The target is an FeS cluster biogenesis domain-containing protein: MAVELTEAAAKQVRELKRAQNLPENVFLRMGVKGGGCSGLSYSLEFDSEIGTHDKEFEIDGIRVVVDKKSYLYLNGTTLDYVQQGLTGGFTFLNPSAKSSCGCGTSFSA

The binder is a nanobody, and it starts as: EVQLVESGGGVVQPGGSLRLSCVASRIILRYNIMAWYRQTPGNQRDWLATITSGGRTNYADSVKGRFTVSRDNAKNTVYLQMNSLRPEDTALYYCRDDTFGYWGQGTLVTVSS

Computed backbone of the complex, before any changes:
């Protein structure tokens, strides 16, 4: 099993890259960092450099990279994009997470 | 965790200047759209300025000509230079990553004599 993107998330990532004319070698990096109210937090960034321990995926034409340690937590998650009210945002859907912080970006394993 | 930390706020006289900084940790800002917002008590956050990854800027009419947004990707930092400050500019100033939606905690700017 790997990481997944909903159609909405994939569309938003493509639009963000297109709107800024980002180079084709720029990819979406997903990670898990220590910190946040529940001890772990998800991270998203655009990056262009691949490390030796990175896992690469192609999902709906989106190049996604996850370091080996982060993949321990991200395997089986889905990235979504939700437009609610006046703002939208990326969110991780993880049915195996034991809890999440009210801020929506933290979890405990 | 990903953090955006604003600094450089303080008390300044009308007509004065301040330079705000926003330093990111655990995220690289190089390919992101960055923005500044401000909030006064009892009001929603107002957008002030945007800077793209390539350096193209855009400003709200209320600050155009007085505020300048810039970035230093090597330092993972975004700046807001604020000139000709007025009492109406008193607010809590926020840095935001408009690409992925990360917010800073804000730095207070007070313009008073």
């Amino acid at each position: 099993m790997a990481v997944e993107l909903t159609e909405a998330a994939a569309k938003q990532v493509r639009e963000l890259k297109r709107a800024q004319n980002l180079p084709e070698n720029v990819f979406l990096r997903m990670g898990v960092k220590g910190g946040g109210c529940s001890g772990l937090s998800y991270s998203l960034e655009f990056d262009s450099e691949i490390g030796t321990h990175d896992k690469e995926f192609e999902i709906d034409g989106i190049r996604v990279v996850v370091d080996k340690k982060s993949y321990l937590y991200l395997n089986g998650t889905t990235l979504d994009y939700v437009q609610q009210g006046l703002t939208g945002g990326f969110t991780f859907l993880n049915p195996s997470a034991k809890s999440s912080c009210g801020c929506g970006t933290s979890f405990s394993a | 965790e990903v953090q955006l930390v604003e600094s450089g706020g303080g008390v300044v006289q009308p007509g004065g200047s301040l330079r705000l900084s926003c330093v990111a940790s655990r995220i690289i800002l190089r390919y992101n759209i960055m923005a500044w917002y401000r909030q006064t008590p009892g009001n929603q956050r107002d957008w002030l300025a945007t800077i793209t990854s390539g350096g193209r800027t855009n400003y709200a009419d209320s600050v155009k000509g007085r505020f300048t947004v810039s970035r230093d990707n090597a330092k993972n930092t975004v700046y807001l230079q604020m000139n000709s400050l007025r009492p109406e500019d008193t607010a809590l100033y926020y840095c935001r990553d408009d690409t992925f939606g990360y917010w800073g905690q804000g730095t207070l700017v007070t313009v008073s004599s």

The site on the target spans helix residues L16 and Q20, loop residues L22, V26, G34's neighbours G35 and G36, and S48, and strands that include G34, S41 to D47 and F90. The nanobody meets it with its N-terminus and all three CDR loops. Numbering runs sequentially along each chain, without an antibody scheme. Every structure and binding effect here is inferred by computation, not observed. Each mutant carries one or two swaps in the binder and is compared with the parent sequence, the best design up to that point.

What happens on swapping Y to K at position 31, in CDR1?

The mutant is far less likely to bind, by the model. Y31 lies against the target's L22, V26, F46 and D47, hydrogen-bonds to S48, and reaches Q20 through its backbone. With lysine, no reliable pose emerges. A flexible, charged chain is probably a poor substitute for a ring on this largely nonpolar patch.

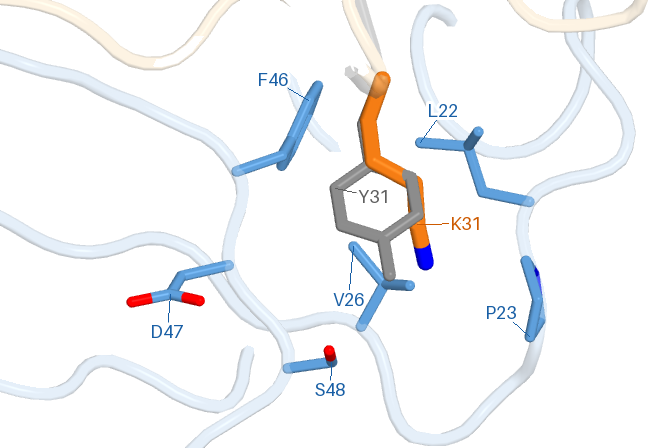
Y to K at position 31, overlaid on the parent's pose, with the old side chain gray, the new one orange and target residues, including L22, V26 and F46, blue. Only one of the repeated predictions is pictured each time, with dashes for its possible hydrogen bonds; the text goes by what most predictions agree on, which may be fewer bonds.

How does I to K at position 27 fare alongside Y to E at position 31?

The pair is predicted to be very damaging. I27 rests on the target's E45, where lysine might offer a salt bridge, but the model cannot place this mutant with confidence. Glutamate removes the Y31 ring and brings negative charge toward the target's D47, although the two effects cannot be separated.

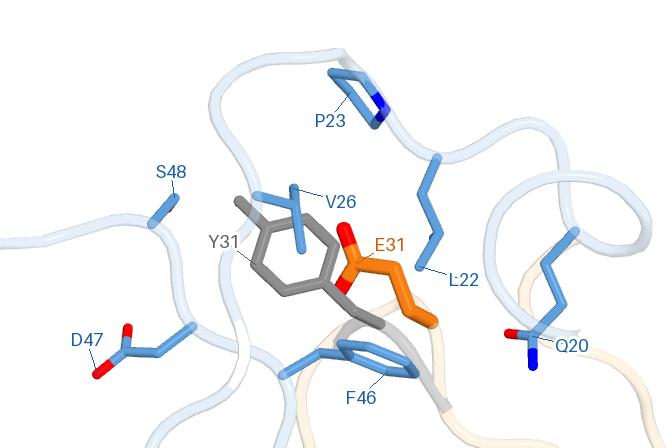
Y to E at position 31, near target residues L22, F46 and D47.

What about Y to F at position 102, in CDR3?

This is predicted to impair binding severely. Y102 hydrogen-bonds to the backbone of the target's L44. Phenylalanine keeps the ring and lacks only the hydroxyl, yet the pose becomes uncertain, which suggests that this bond helps anchor the loop.

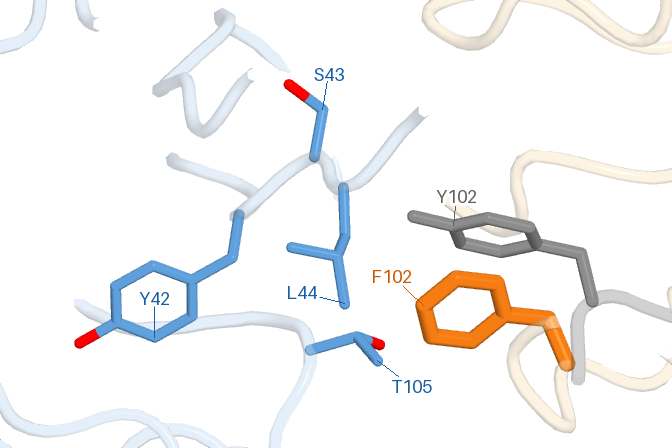
Y to F at position 102, beside target residues Y42, S43 and L44.

What follows from N to K at position 32, in CDR1?

Predicted binding falls sharply. N32 only grazes the target's Q20 and F46, so lost contacts hardly explain why no dependable complex forms. Lysine's length or positive charge may be unwelcome here.

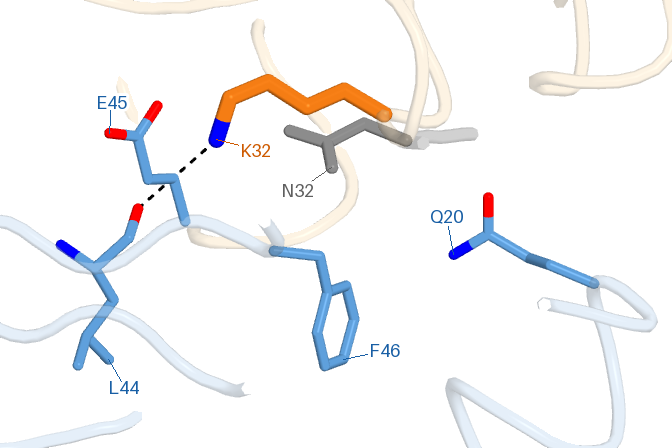
N to K at position 32, near target residues Q20, E45 and F46.

How does the model judge S to R at position 53, in CDR2?

It predicts a very harmful swap. S53 hydrogen-bonds to the target's Q20 through both backbone and side chain. The much larger arginine probably cannot keep that close arrangement, and the mutant has no settled pose.

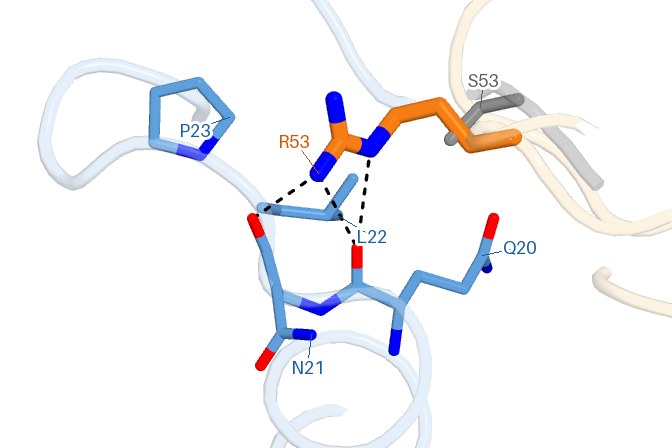
S to R at position 53, with target residues Q20, N21 and L22.

What does Y to R at position 31 do?

It is predicted to impair binding greatly, leaving the docking in doubt. Arginine has a flat end group and can donate hydrogen bonds, but apparently cannot replace tyrosine against the target's L22, V26 and F46.

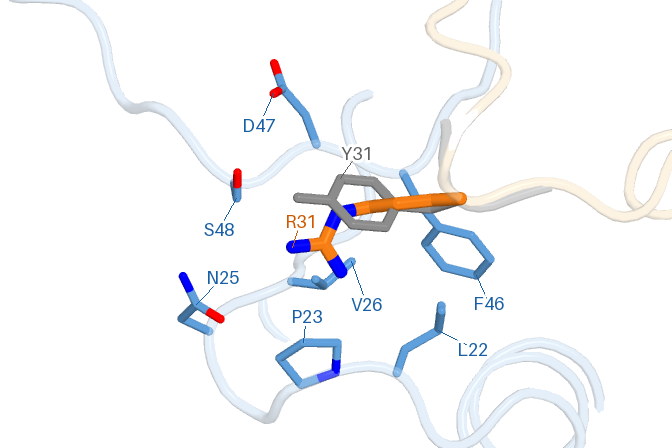
Y to R at position 31, superimposed on the parent's pose near target residues L22, V26, F46 and D47.

And S to T at position 53?

By the model, this mutant is less likely to bind, though the drop is smaller than with arginine. Threonine retains a hydroxyl, yet gives no trustworthy pose. Its extra methyl group may disturb the close approach that serine makes to the target's Q20.

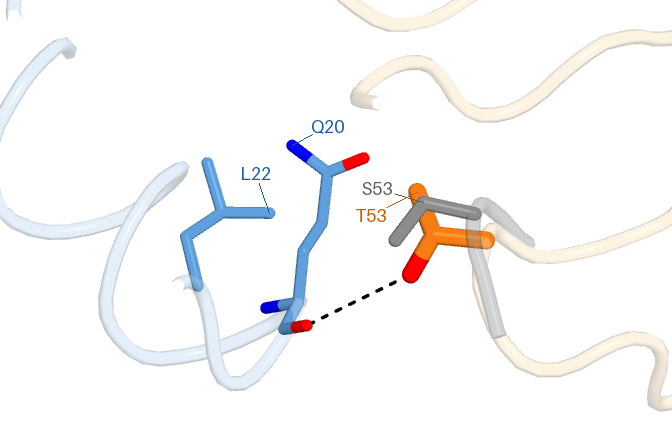
S to T at position 53, beside target residues Q20 and L22.

What is the effect of T to Y at position 99, in CDR3?

The swap is predicted to be highly damaging. T99 sits against the target's L16 and F46, whereas the tyrosine mutant cannot be docked convincingly. Although those neighbours are hydrophobic, there is probably too little room for a ring.

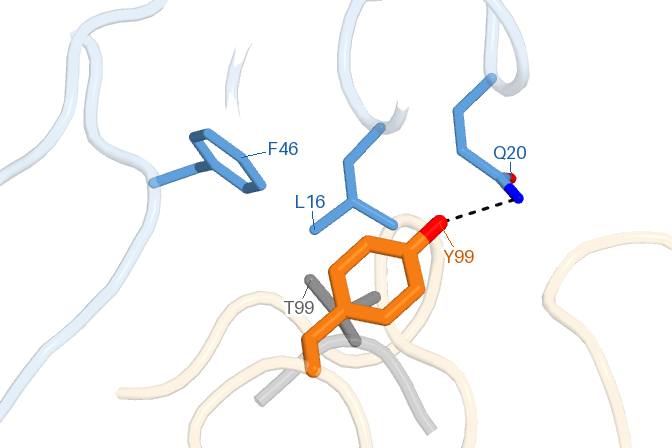
T to Y at position 99, with target residues L16, Q20 and F46.

What comes of I to D at position 28 together with R to S at position 56?

They are predicted to be tolerated, with essentially no change, and the parent sequence stays. Position 28 hydrogen-bonds to the target's E45 through its backbone, which aspartate does just as isoleucine did. Neither residue at position 56, in CDR2, makes lasting contact with the target.

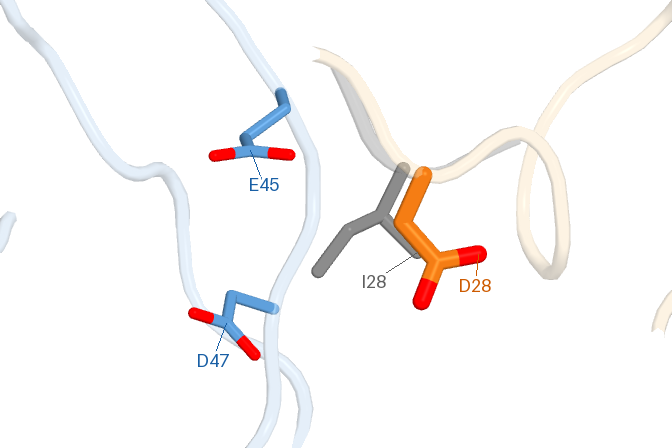
I to D at position 28, near target residues E45 and D47.

How do Y to S at position 31 and Y to A at position 102 perform together?

The model makes binding much less likely and finds no clear pose. Serine is too short to cover the target's L22, V26 and F46, and alanine has no hydroxyl for the L44 backbone. Either loss could be responsible.

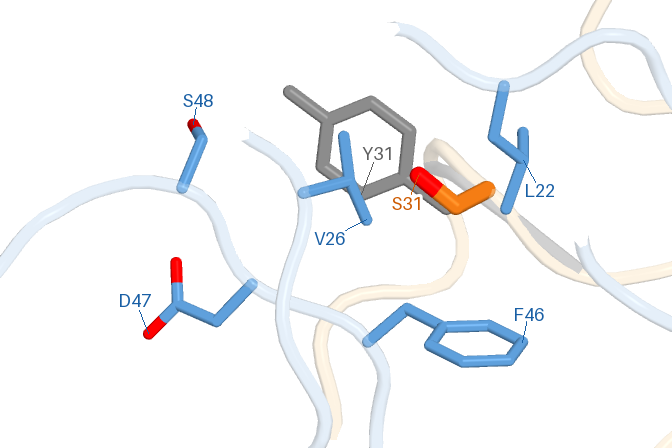
Y to S at position 31, overlaid on the parent's pose with target residues L22, V26, F46 and S48.

What about R to Y at position 30 with Y to G at position 102?

This combination is predicted to be very harmful, and its placement is unresolved. R30, in CDR1, merely brushes the target's S48. Losing the bond from Y102 to the target's L44 is the likelier cause, given the phenylalanine result, but position 30 may contribute.

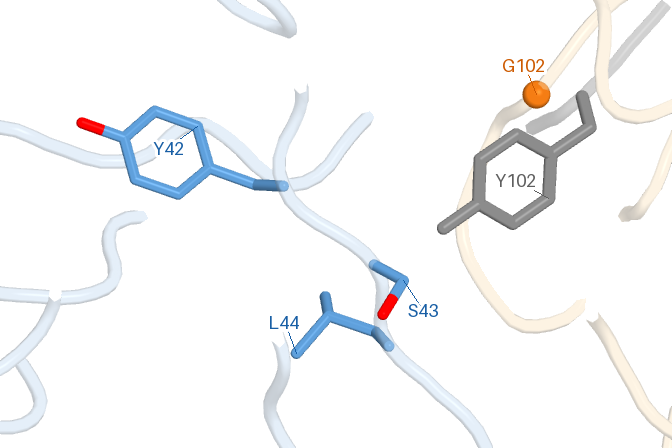
Y to G at position 102, beside target residues Y42, S43 and L44.

What if R to S at position 30 accompanies S to T at position 53?

Binding is predicted to suffer badly, with no credible pose. Threonine near the target's Q20 is already unfavorable alone. The larger drop here hints that R30 matters despite its faint contact with S48, perhaps by shaping CDR1.

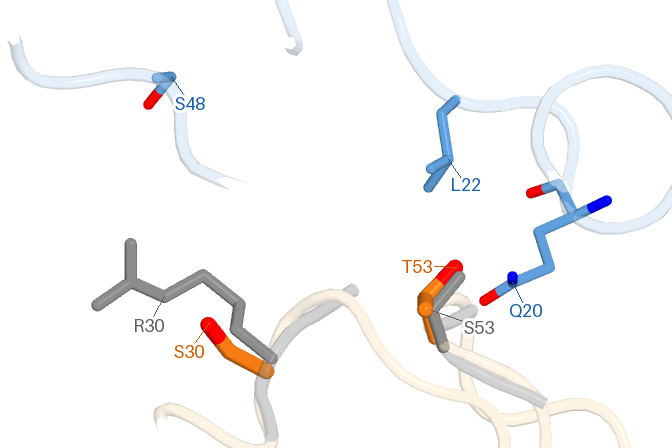
R to S at position 30 and S to T at position 53, with target residues Q20, L22 and S48.

How does the design respond to I to S at position 28 and L to I at position 29?

The pair is predicted to improve binding, and both swaps enter the parent sequence. S28 keeps the backbone bond to the target's E45, while position 29 makes no persistent contact before or after. The contacts do not explain the gain, and neither swap can be credited alone.

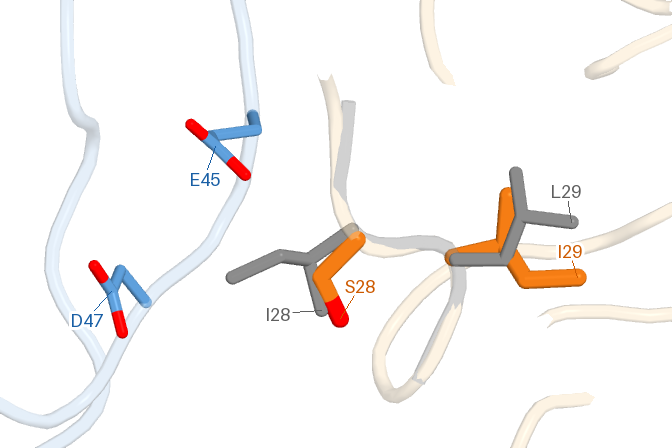
I to S at position 28 and L to I at position 29, near target residues E45 and D47.

What results from R to P at position 96 plus F to I at position 100, both in CDR3?

The mutant is far less likely to bind, by the model, and lacks a convincing pose. R96 leans on the target's T87, and F100 nestles among L28, L44, E45, F46 and F90. Isoleucine may underfill that pocket and proline may distort the loop, but their shares are unknown.

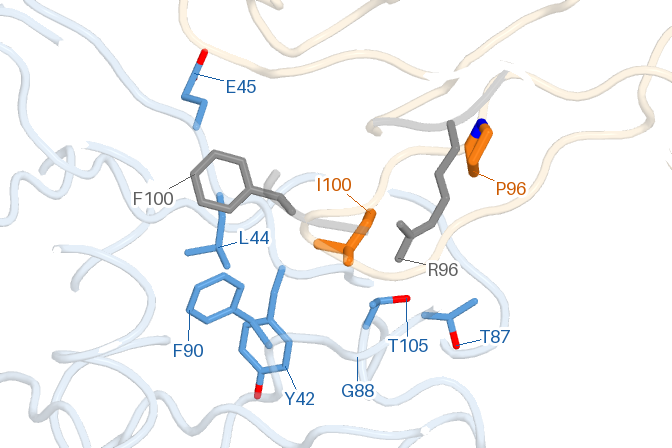
R to P at position 96 and F to I at position 100, laid over the parent's pose with target residues L44, T87 and F90.

What does T to S at position 99 bring?

It is predicted to be helpful and is carried forward. Serine still touches the target's L16 but gives up threonine's contact with F46. Taken with the tyrosine result, this suggests a tight spot where less bulk lets CDR3 settle better.

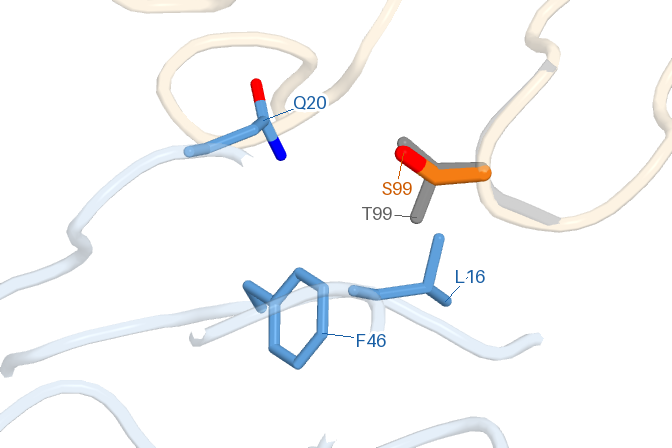
T to S at position 99, with target residues L16, Q20 and F46.

How does I to P at position 33, in CDR1, turn out?

This mutant is more likely to bind, by the model, and becomes the parent sequence. Proline rests on the target's Q20 as isoleucine did, while the binder's Y31 loses its backbone bond to Q20. The contacts alone show no advantage, so proline may help by stiffening the loop.

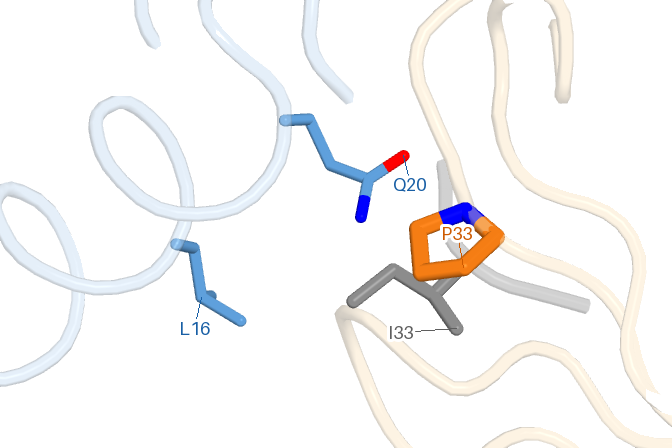
I to P at position 33, beside target residues L16 and Q20.

What happens with R to D at position 26 and N to D at position 32?

These CDR1 swaps are predicted to be advantageous, and both are kept. In the parent sequence, R26 skims the target's K33 and G34, whereas D26 skims K33 and E45. D32 lightly touches Q20 as well as the F46 that N32 brushes. Negative charge near K33 might help, but the contacts are faint and neither swap is tested alone.

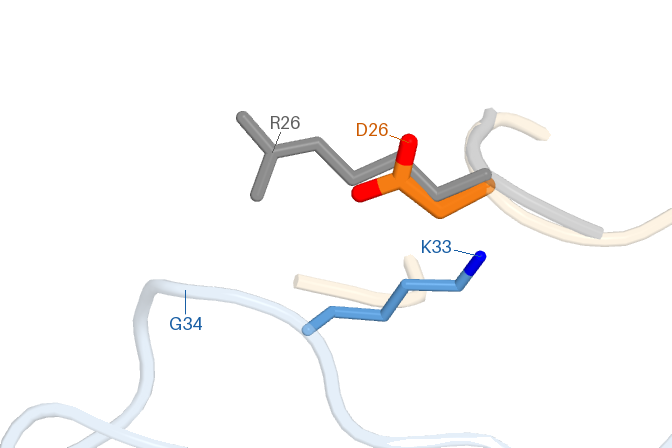
R to D at position 26, near target residues K33 and G34.

What about F to Y at position 100?

The swap is predicted to impair binding heavily, so the parent sequence stands. F100 sits in the pocket formed by the target's L28, L44, E45, F46 and F90, and with tyrosine the pose is no longer reliable. The added hydroxyl probably crowds this mostly nonpolar space or is buried without a partner.

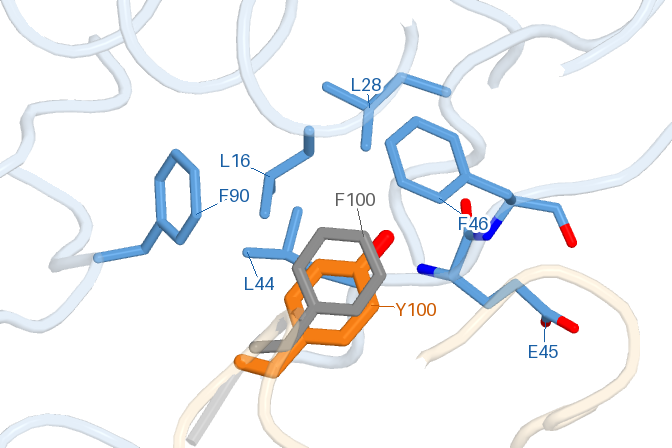
Y in place of F at position 100, superimposed on the parent's pose among target residues L28, L44, F46 and F90.

The best design overall carries D26, S28, I29, D32, P33 and S99. It has a confidently modelled interface and is predicted to be far more likely to bind than the start. Its sequence is: EVQLVESGGGVVQPGGSLRLSCVASDISIRYDPMAWYRQTPGNQRDWLATITSGGRTNYADSVKGRFTVSRDNAKNTVYLQMNSLRPEDTALYYCRDDSFGYWGQGTLVTVSS

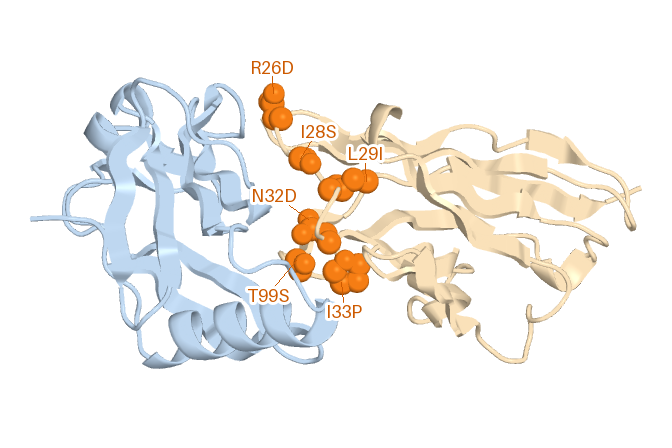
The whole final complex, with the target pale blue, the binder pale orange and side chains that differ from the start as orange spheres.

Against this target, the predictions favor three aromatic anchors on the binder: Y31 on the target's L22, V26 and F46, F100 in the pocket around L28, L44 and F90, and Y102 with its hydroxyl on the L44 backbone. They favor serine at position 53 for hydrogen bonding to Q20, serine at position 99 against L16, and proline at position 33 against Q20. Position 28 bonds to E45 through its backbone and accepts varied side chains, while aspartates at positions 26 and 32 are supported only as a pair. Throughout the gains, the binder keeps E1 at the target's G34 to G36, V2 on S43 and I27 on E45. The predictions argue against charge at position 31, lysine at position 32, extra bulk at positions 53 and 99, and either adding a hydroxyl at position 100 or removing the one at position 102.